Reshaping a nanobody against a bAvd-like protein

The nanobody covers a mostly helical surface of a bAvd-like domain-containing protein from the Patescibacteria group, where charged and polar side chains surround a tryptophan, a methionine and small alanines. All structures and binding outcomes here are computed predictions, not measurements.

Target sequence: MFQASYDLLRDIHLARRTFAKTEKYSLGEALERSVLDILLHITDAGRMKHEWKVAAIDQALRELERAKILMRLAWDLQQINDRRMSLWQEAAQKIGRMLGGWRKVA

Starting nanobody: QVQLQESGGGLVQAGGSLRLSCAASGRTGGIYFMGWFRQAPGKEREFVAAISWRGGFTNYADSVKGRFTISRDNAKNTVYLQMNSLKPEDTAVYYCAALVPEDSGEFPEYWGQGTQVTVSS

The two are predicted to dock like this:
């Protein structure tokens, strides 16, 4: 899940370079921040004792839901094409399944 | 470095409500999570609820979801646990806990002394 989140963050960062200026520093920044925060919460949860890991994983899941909304908005505003939207949504679903599995055994 | 003081425990009838408070003092600027745990006689300590200091994200044990609400007042460095629809099985010592990162990258825990909650039938 760390690698999947890292790969998604990288892809978003690269795509953000092509966003229109008005979206790059608003929507693009918010989207990149949300995905970065997923990665950071995963890292933090890995260092925590069992009792707190679930709470940190849930923070990551909340940031993932925020990211999905922002991806939808980027697609609606034509900042990403249908192929990129499909790939990003599939990556987000994969990360969600991995976080859910981790939450269950944490 | 961080001291935690619980208050608000007591005896209450089943179906009743209590509000617990936990005031944090000391080096509170680095708190990552605060939360509540409980331990009933003869049982292991169990997680009840947590709230993140940044963003205010809450997390609850399934057994208390919909009945308990955790909240915070960052200006007072205080977290609250509003406990509604209390049941005899909620009887326990309730502990406040804080998770505070160190420069080493570890997350040491700080614990309060506990406050007794007793729910009579």
């Amino acid at each position: 899940m760390f690698q999947a989140s890292y790969d998604l963050l990288r892809d978003i960062h690269l795509a953000r370079r092509t966003f229109a200026k008005t979206e790059k520093y608003s929507l693009g920044e918010a989207l990149e921040r949300s995905v970065l925060d997923i990665l950071l919460h995963i890292t933090d949860a890995g260092r925590m004792k069992h009792e707190w890991k679930v709470a940190a994983i849930d923070q990551a899941l909340r940031e993932l839901e925020r990211a999905k909304i922002l991806m939808r908005l980027a697609w609606d505003l034509q900042q990403i094409n249908d192929r990129r939207m499909s790939l990003w949504q599939e990556a987000a679903q994969k990360i969600g399944r991995m976080l859910g599995g981790w939450r269950k055994v944490a | 470095q961080v001291q935690l003081q619980e208050s608000g425990g007591g005896l209450v009838q089943a179906g009743g409500s209590l509000r617990l408070s936990c005031a944090a003092s000391g080096r509170t600027g680095g708190i990552y999570f605060m939360g509540w745990f409980r331990q009933a006689p003869g049982k292991e300590r169990e997680f009840v609820a947590a709230i993140s200091w940044r963003g205010g994200f809450t997390n609850y044990a399934d057994s208390v979801k919909g009945r308990f609400t955790i909240s915070r007042d960052n200006a007072k460095n205080t977290v609250y646990l509003q406990m509604n629809s209390l049941k005899p099985e909620d009887t326990a010592v309730y502990y406040c806990a804080a998770l505070v990162p160190e420069d080493s990258g570890e997350f040491p825990e700080y614990w309060g002394q506990g406050t007794q909650v007793t729910v009579s039938s």

Numbering runs sequentially along each chain, without an antibody scheme. Substitutions are always in the binder, mostly in its binding loops, CDR1 to CDR3. Each variant is made from and compared with the parent sequence, the best design so far.

Problem: What happens with R54L in CDR2 and L99F in CDR3?

Solution: The variant ranks far worse. In the parent, R54 only grazes target Q59, while L99 packs against target M48 and W52. No reliable complex is predicted afterward. Phenylalanine may be too bulky there, but either substitution could be responsible.

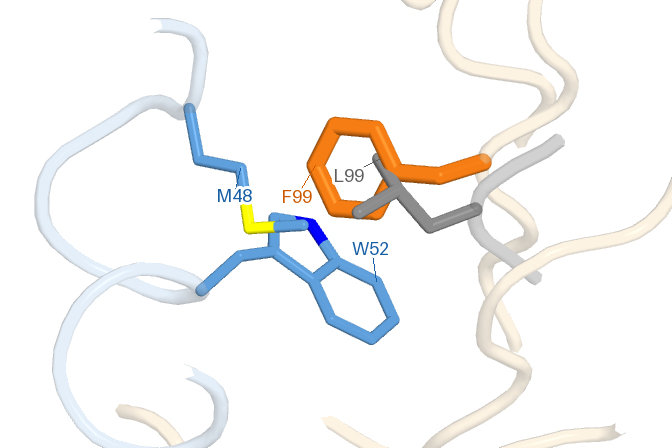
L99F beside target M48 and W52, with the old side chain gray, the new one orange and target residues blue. Each close-up shows one of several predicted models, with close polar atoms joined by dashes; only those that persist from model to model count as bonds in the text.

Problem: How does F57H in CDR2 fare?

Solution: Predicted affinity is about the same, so the parent stays. Phenylalanine lies against target Q59 and R62; histidine leaves Q59 but keeps the R62 packing and adds a hydrogen bond to it. Binder E109 also stops packing on target W52. These changes may cancel.

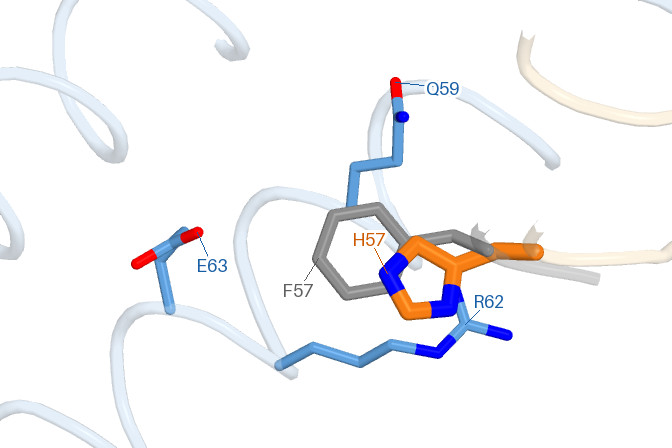
F57H with target Q59, R62 and E63.

Problem: What does P108T in CDR3 do?

Solution: It brings a predicted gain and is carried forward. Neither residue touches the target steadily, so contacts do not explain the result. Removing proline's backbone constraint might help the loop settle.

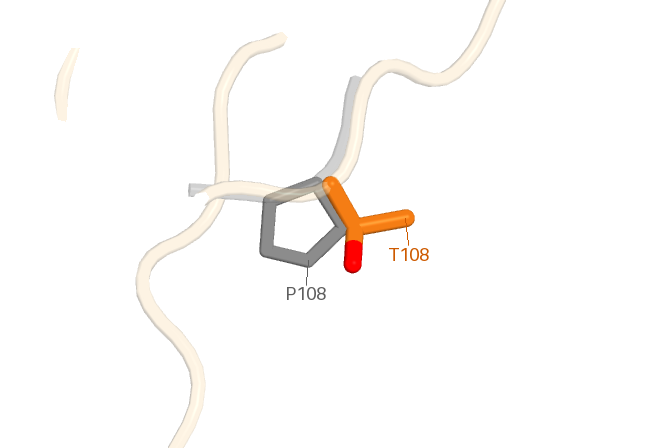
P108T, with no target residue near enough to draw.

Problem: What follows from Y32H in CDR1?

Solution: Predicted affinity falls. Tyrosine hydrogen-bonds to target D44 and packs against both D44 and M48. Histidine keeps the bond but loses the packing, suggesting that the larger ring matters as well as the polar tip.

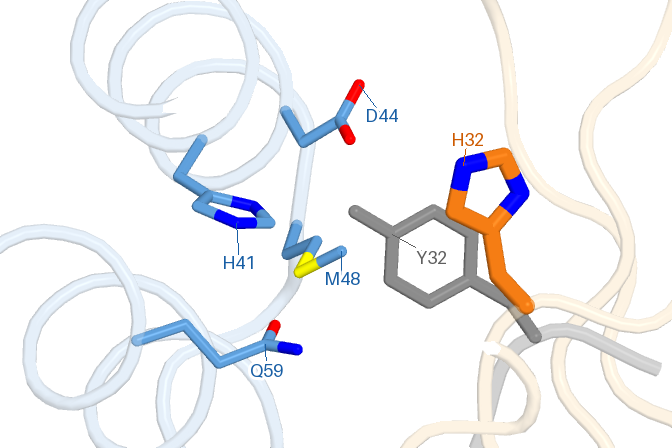
Y32H with target H41, D44, M48 and Q59.

Problem: How does F57L fare together with A98Y in CDR3?

Solution: The modelled interaction gets weaker. Leucine retains phenylalanine's contact with target Q59 but loses R62, and Y98 loses alanine's faint touch on target W52. A flat ring may suit the arginine better, though the pair does not isolate that effect.

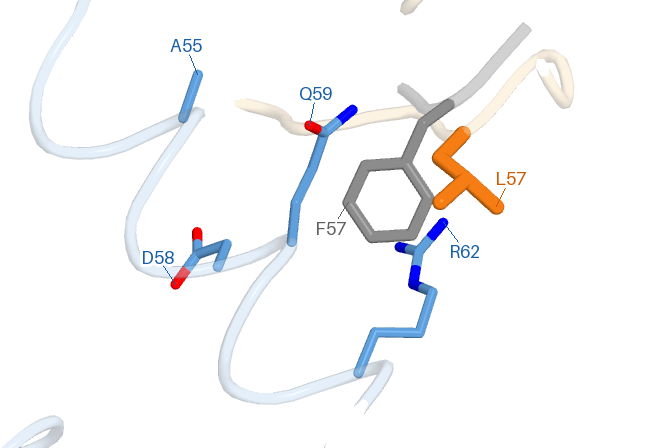
F57L with target A55, D58, Q59 and R62.

Problem: What about F33Y in CDR1 with T58A in CDR2?

Solution: This variant ranks worse. F33 packs against target M48, W52, A55, A56 and Q59, whereas tyrosine loses A56 and Q59. The backbone hydrogen bond from binder position 58 to target R62 also disappears. The added hydroxyl may fit this largely nonpolar patch poorly, but either loss could matter.

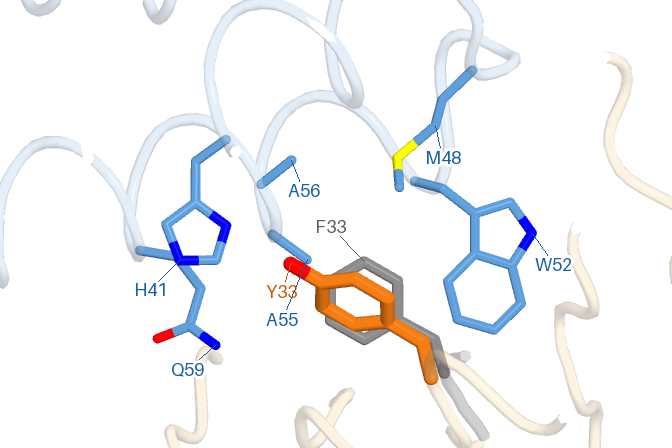
F33Y with target residues including M48, W52, A55, A56 and Q59.

Problem: What does F33M do on its own?

Solution: The predicted loss is large. Phenylalanine's broad contact around target W52 gives way to an uncertain binding arrangement. Methionine is also hydrophobic, so the shape and rigidity of the ring probably matter.

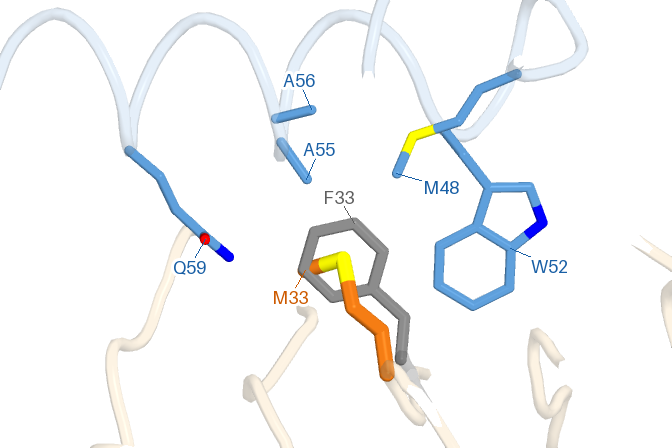
F33M with target M48, W52, A55, A56 and Q59.

Problem: What comes of G55S in CDR2 with E109T in CDR3?

Solution: Predicted affinity rises, and both substitutions enter the parent sequence. S55 brushes target Q59, where glycine had no steady contact. In the parent, E109 forms a salt bridge with target K49 but sits near the like-charged target E51. Neutral threonine gives up the bridge, keeps a hydrogen bond to target W52 and packs against it. Relief from repulsion plausibly contributes.

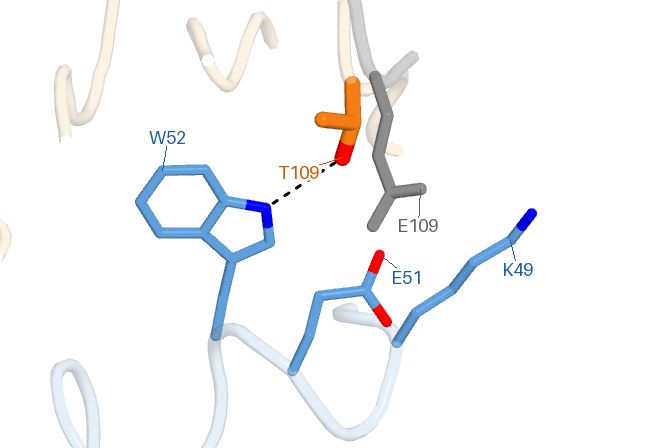
E109T with target K49, E51 and W52.

Problem: What happens when L99N accompanies the reversal T109E?

Solution: Predicted affinity is lower. Asparagine still touches target W52 but loses leucine's packing on M48, and glutamate again puts negative charge beside target E51. Both changes could hurt, and a new salt bridge from binder R45 to E51 does not make up the difference.

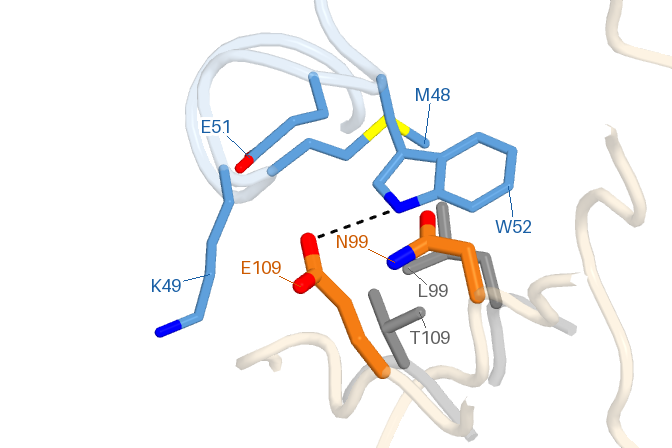
T109E and L99N with target M48, K49, E51 and W52.

Problem: How does Y32H behave alongside A98G?

Solution: The variant ranks far worse. H32 now only skims target D44 and M48, without tyrosine's hydrogen bond. G98 grazes target W52 as alanine does, but binder A50 loses its packing there. Flexible glycine may loosen the loop and compound the histidine's cost.

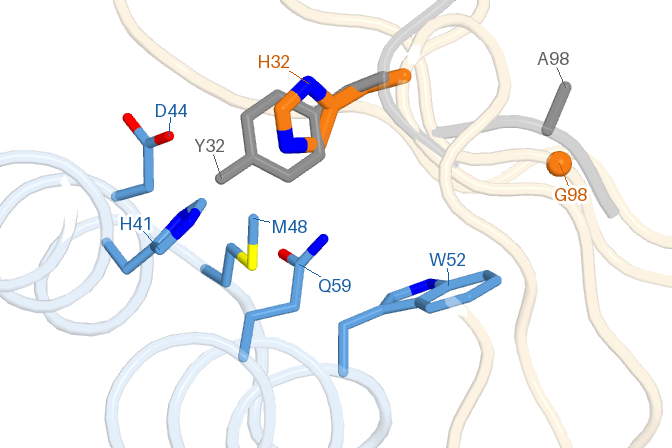
Y32H and A98G with target H41, D44, M48, W52 and Q59.

Problem: What is the effect of F33H with L99D?

Solution: Predicted affinity falls sharply. Both parent residues pack on target M48 and W52, and the variant has no dependable placement. A polar ring and a charged carboxylate are probably costly to bury against these nonpolar surfaces.

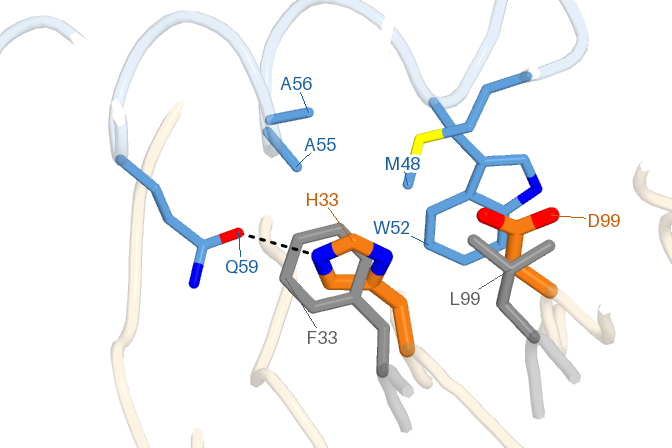
F33H and L99D with target M48, W52, A55, A56 and Q59.

Problem: How does F33L fare with F57Y?

Solution: There is a large predicted loss. In the parent, F33 covers the patch around target W52 and F57 lies against target D58, Q59 and R62. The variant cannot be positioned with confidence. Given F33M, the missing ring at position 33 is the likelier cause.

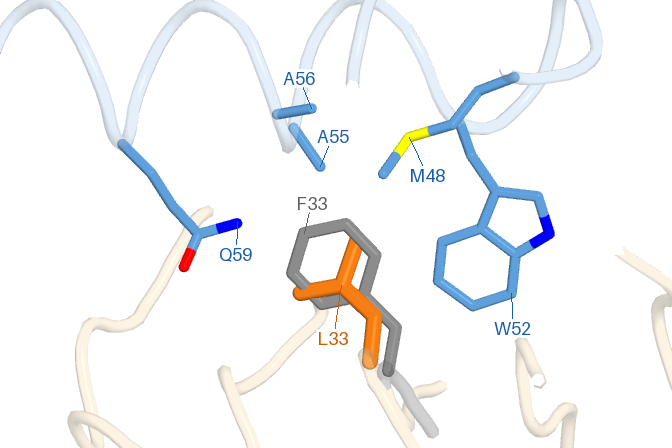
F33L with target M48, W52, A55, A56 and Q59.

Problem: What do S52A in CDR2 and P101E in CDR3 bring?

Solution: The modelled interaction gets stronger, and both are kept. Alanine gives up serine's hydrogen bond to target Q59, retaining only a light touch. Glutamate forms a salt bridge with target R47, where proline had no steady contact, and binder T109 gains a hydrogen bond to target E51. The charge pairing is an appealing explanation, though it is not tested alone.

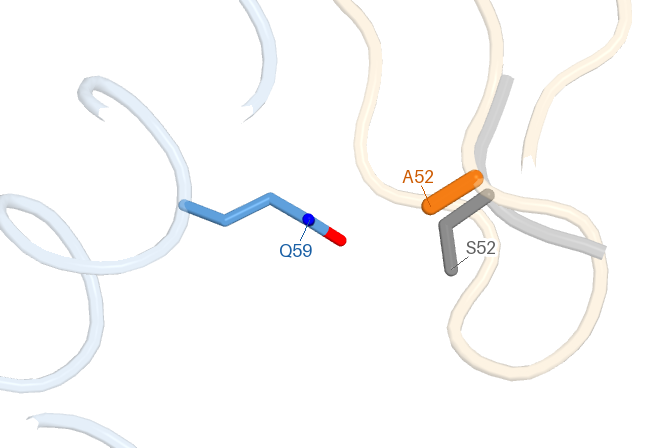
S52A with target Q59.

Problem: What does A50K in CDR2 do?

Solution: Predicted affinity is much lower. Alanine sits against target W52, and with lysine no convincing complex emerges. A long, charged side chain probably has neither room nor a suitable partner there.

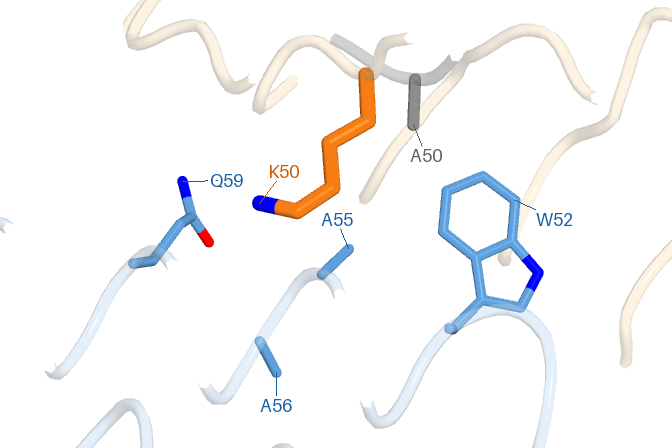
A50K with target W52, A55, A56 and Q59.

Problem: What happens when F33L is paired with G105L in CDR3?

Solution: The variant ranks far worse. The parent has F33 on the patch around target W52 and a backbone hydrogen bond from G105 to target R47; the variant's binding arrangement is unresolved. Losing the ring may suffice, so the effect of G105L remains unknown.

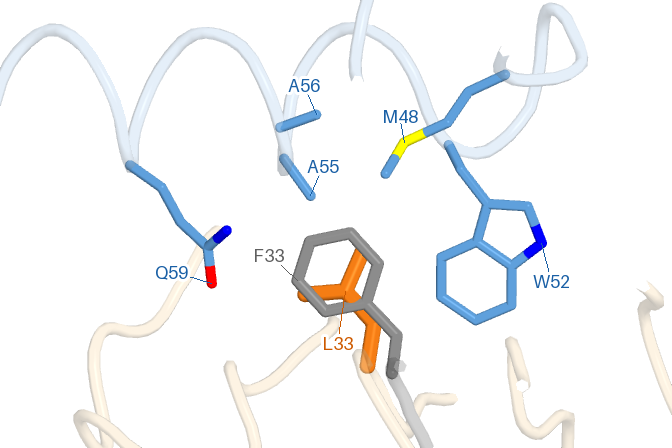
F33L with target M48, W52, A55, A56 and Q59.

Problem: How does F57Y fare with L99V?

Solution: Predicted affinity is higher, and this becomes the parent sequence. Y57 leaves target D58 and Q59, stays against R62 and hydrogen-bonds to E63, which phenylalanine's side chain cannot do. The smaller valine preserves packing on target M48 and W52. Elsewhere, binder T58 bonds through its backbone to target R62, and binder T109 and W111 pack on target E51, while binder F107 leaves target D44. Credit cannot be divided between the substitutions.

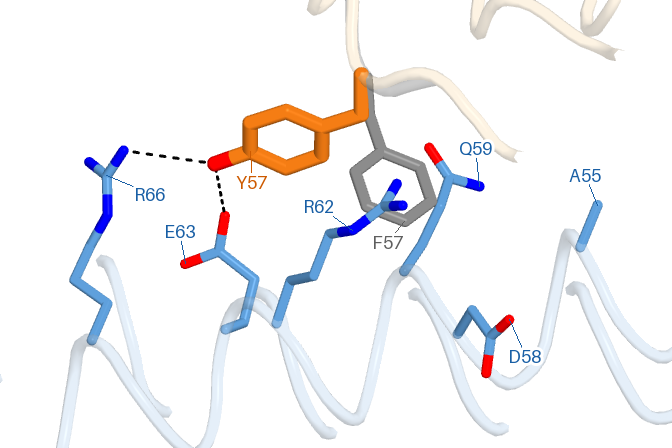
F57Y with target residues including D58, Q59, R62 and E63.

Problem: What results from Y32R with A52F?

Solution: The predicted loss is large. In the parent, Y32 hydrogen-bonds to target D44 and Q59 and packs on D44 and M48, while binder A52 grazes Q59. The variant yields no trustworthy complex. Arginine may not reproduce the ring's packing, or phenylalanine may crowd the interface.

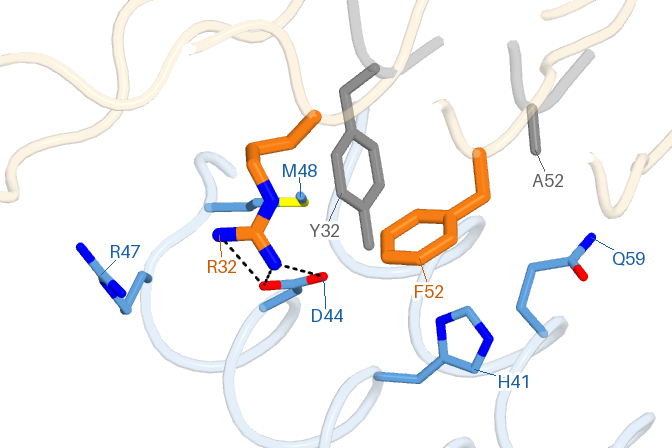
Y32R and A52F with target H41, D44, R47, M48 and Q59.

The best design carries S52A, G55S, F57Y, L99V, P101E, P108T and E109T. It ranks far better than the start, and its interface is predicted with confidence.

Final nanobody: QVQLQESGGGLVQAGGSLRLSCAASGRTGGIYFMGWFRQAPGKEREFVAAIAWRSGYTNYADSVKGRFTISRDNAKNTVYLQMNSLKPEDTAVYYCAAVVEEDSGEFTTYWGQGTQVTVSS

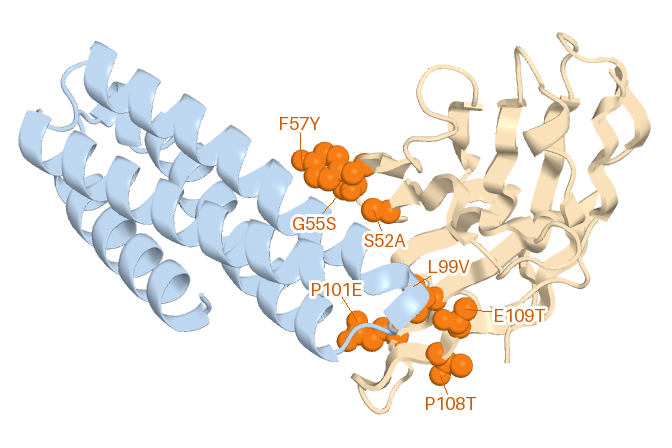
The final complex, with the target pale blue, the binder pale orange and side chains that differ from the start as orange spheres.

The predictions favor a close nonpolar fit around target M48 and W52. The binder supplies phenylalanine at 33, a small residue at 50 and an aliphatic leucine or valine at 99, supported by its F37, A97 and F107. Every variant that replaces F33 ranks worse, as does lysine at 50. Variants with a polar, charged or aromatic residue at 99 also lose, though always with a second substitution.

Around that core, the predictions favor matched polar partners: binder Y32 for target D44 and M48, binder Y57 for target R62 and E63, binder E101 for target R47, and neutral binder T109 beside target E51 and W52. Threonine also outranks proline at 108, without direct contact. The main things to avoid are a smaller ring at 32, any change to the ring at 33, buried charge against target W52 and, more tentatively, an acid beside target E51.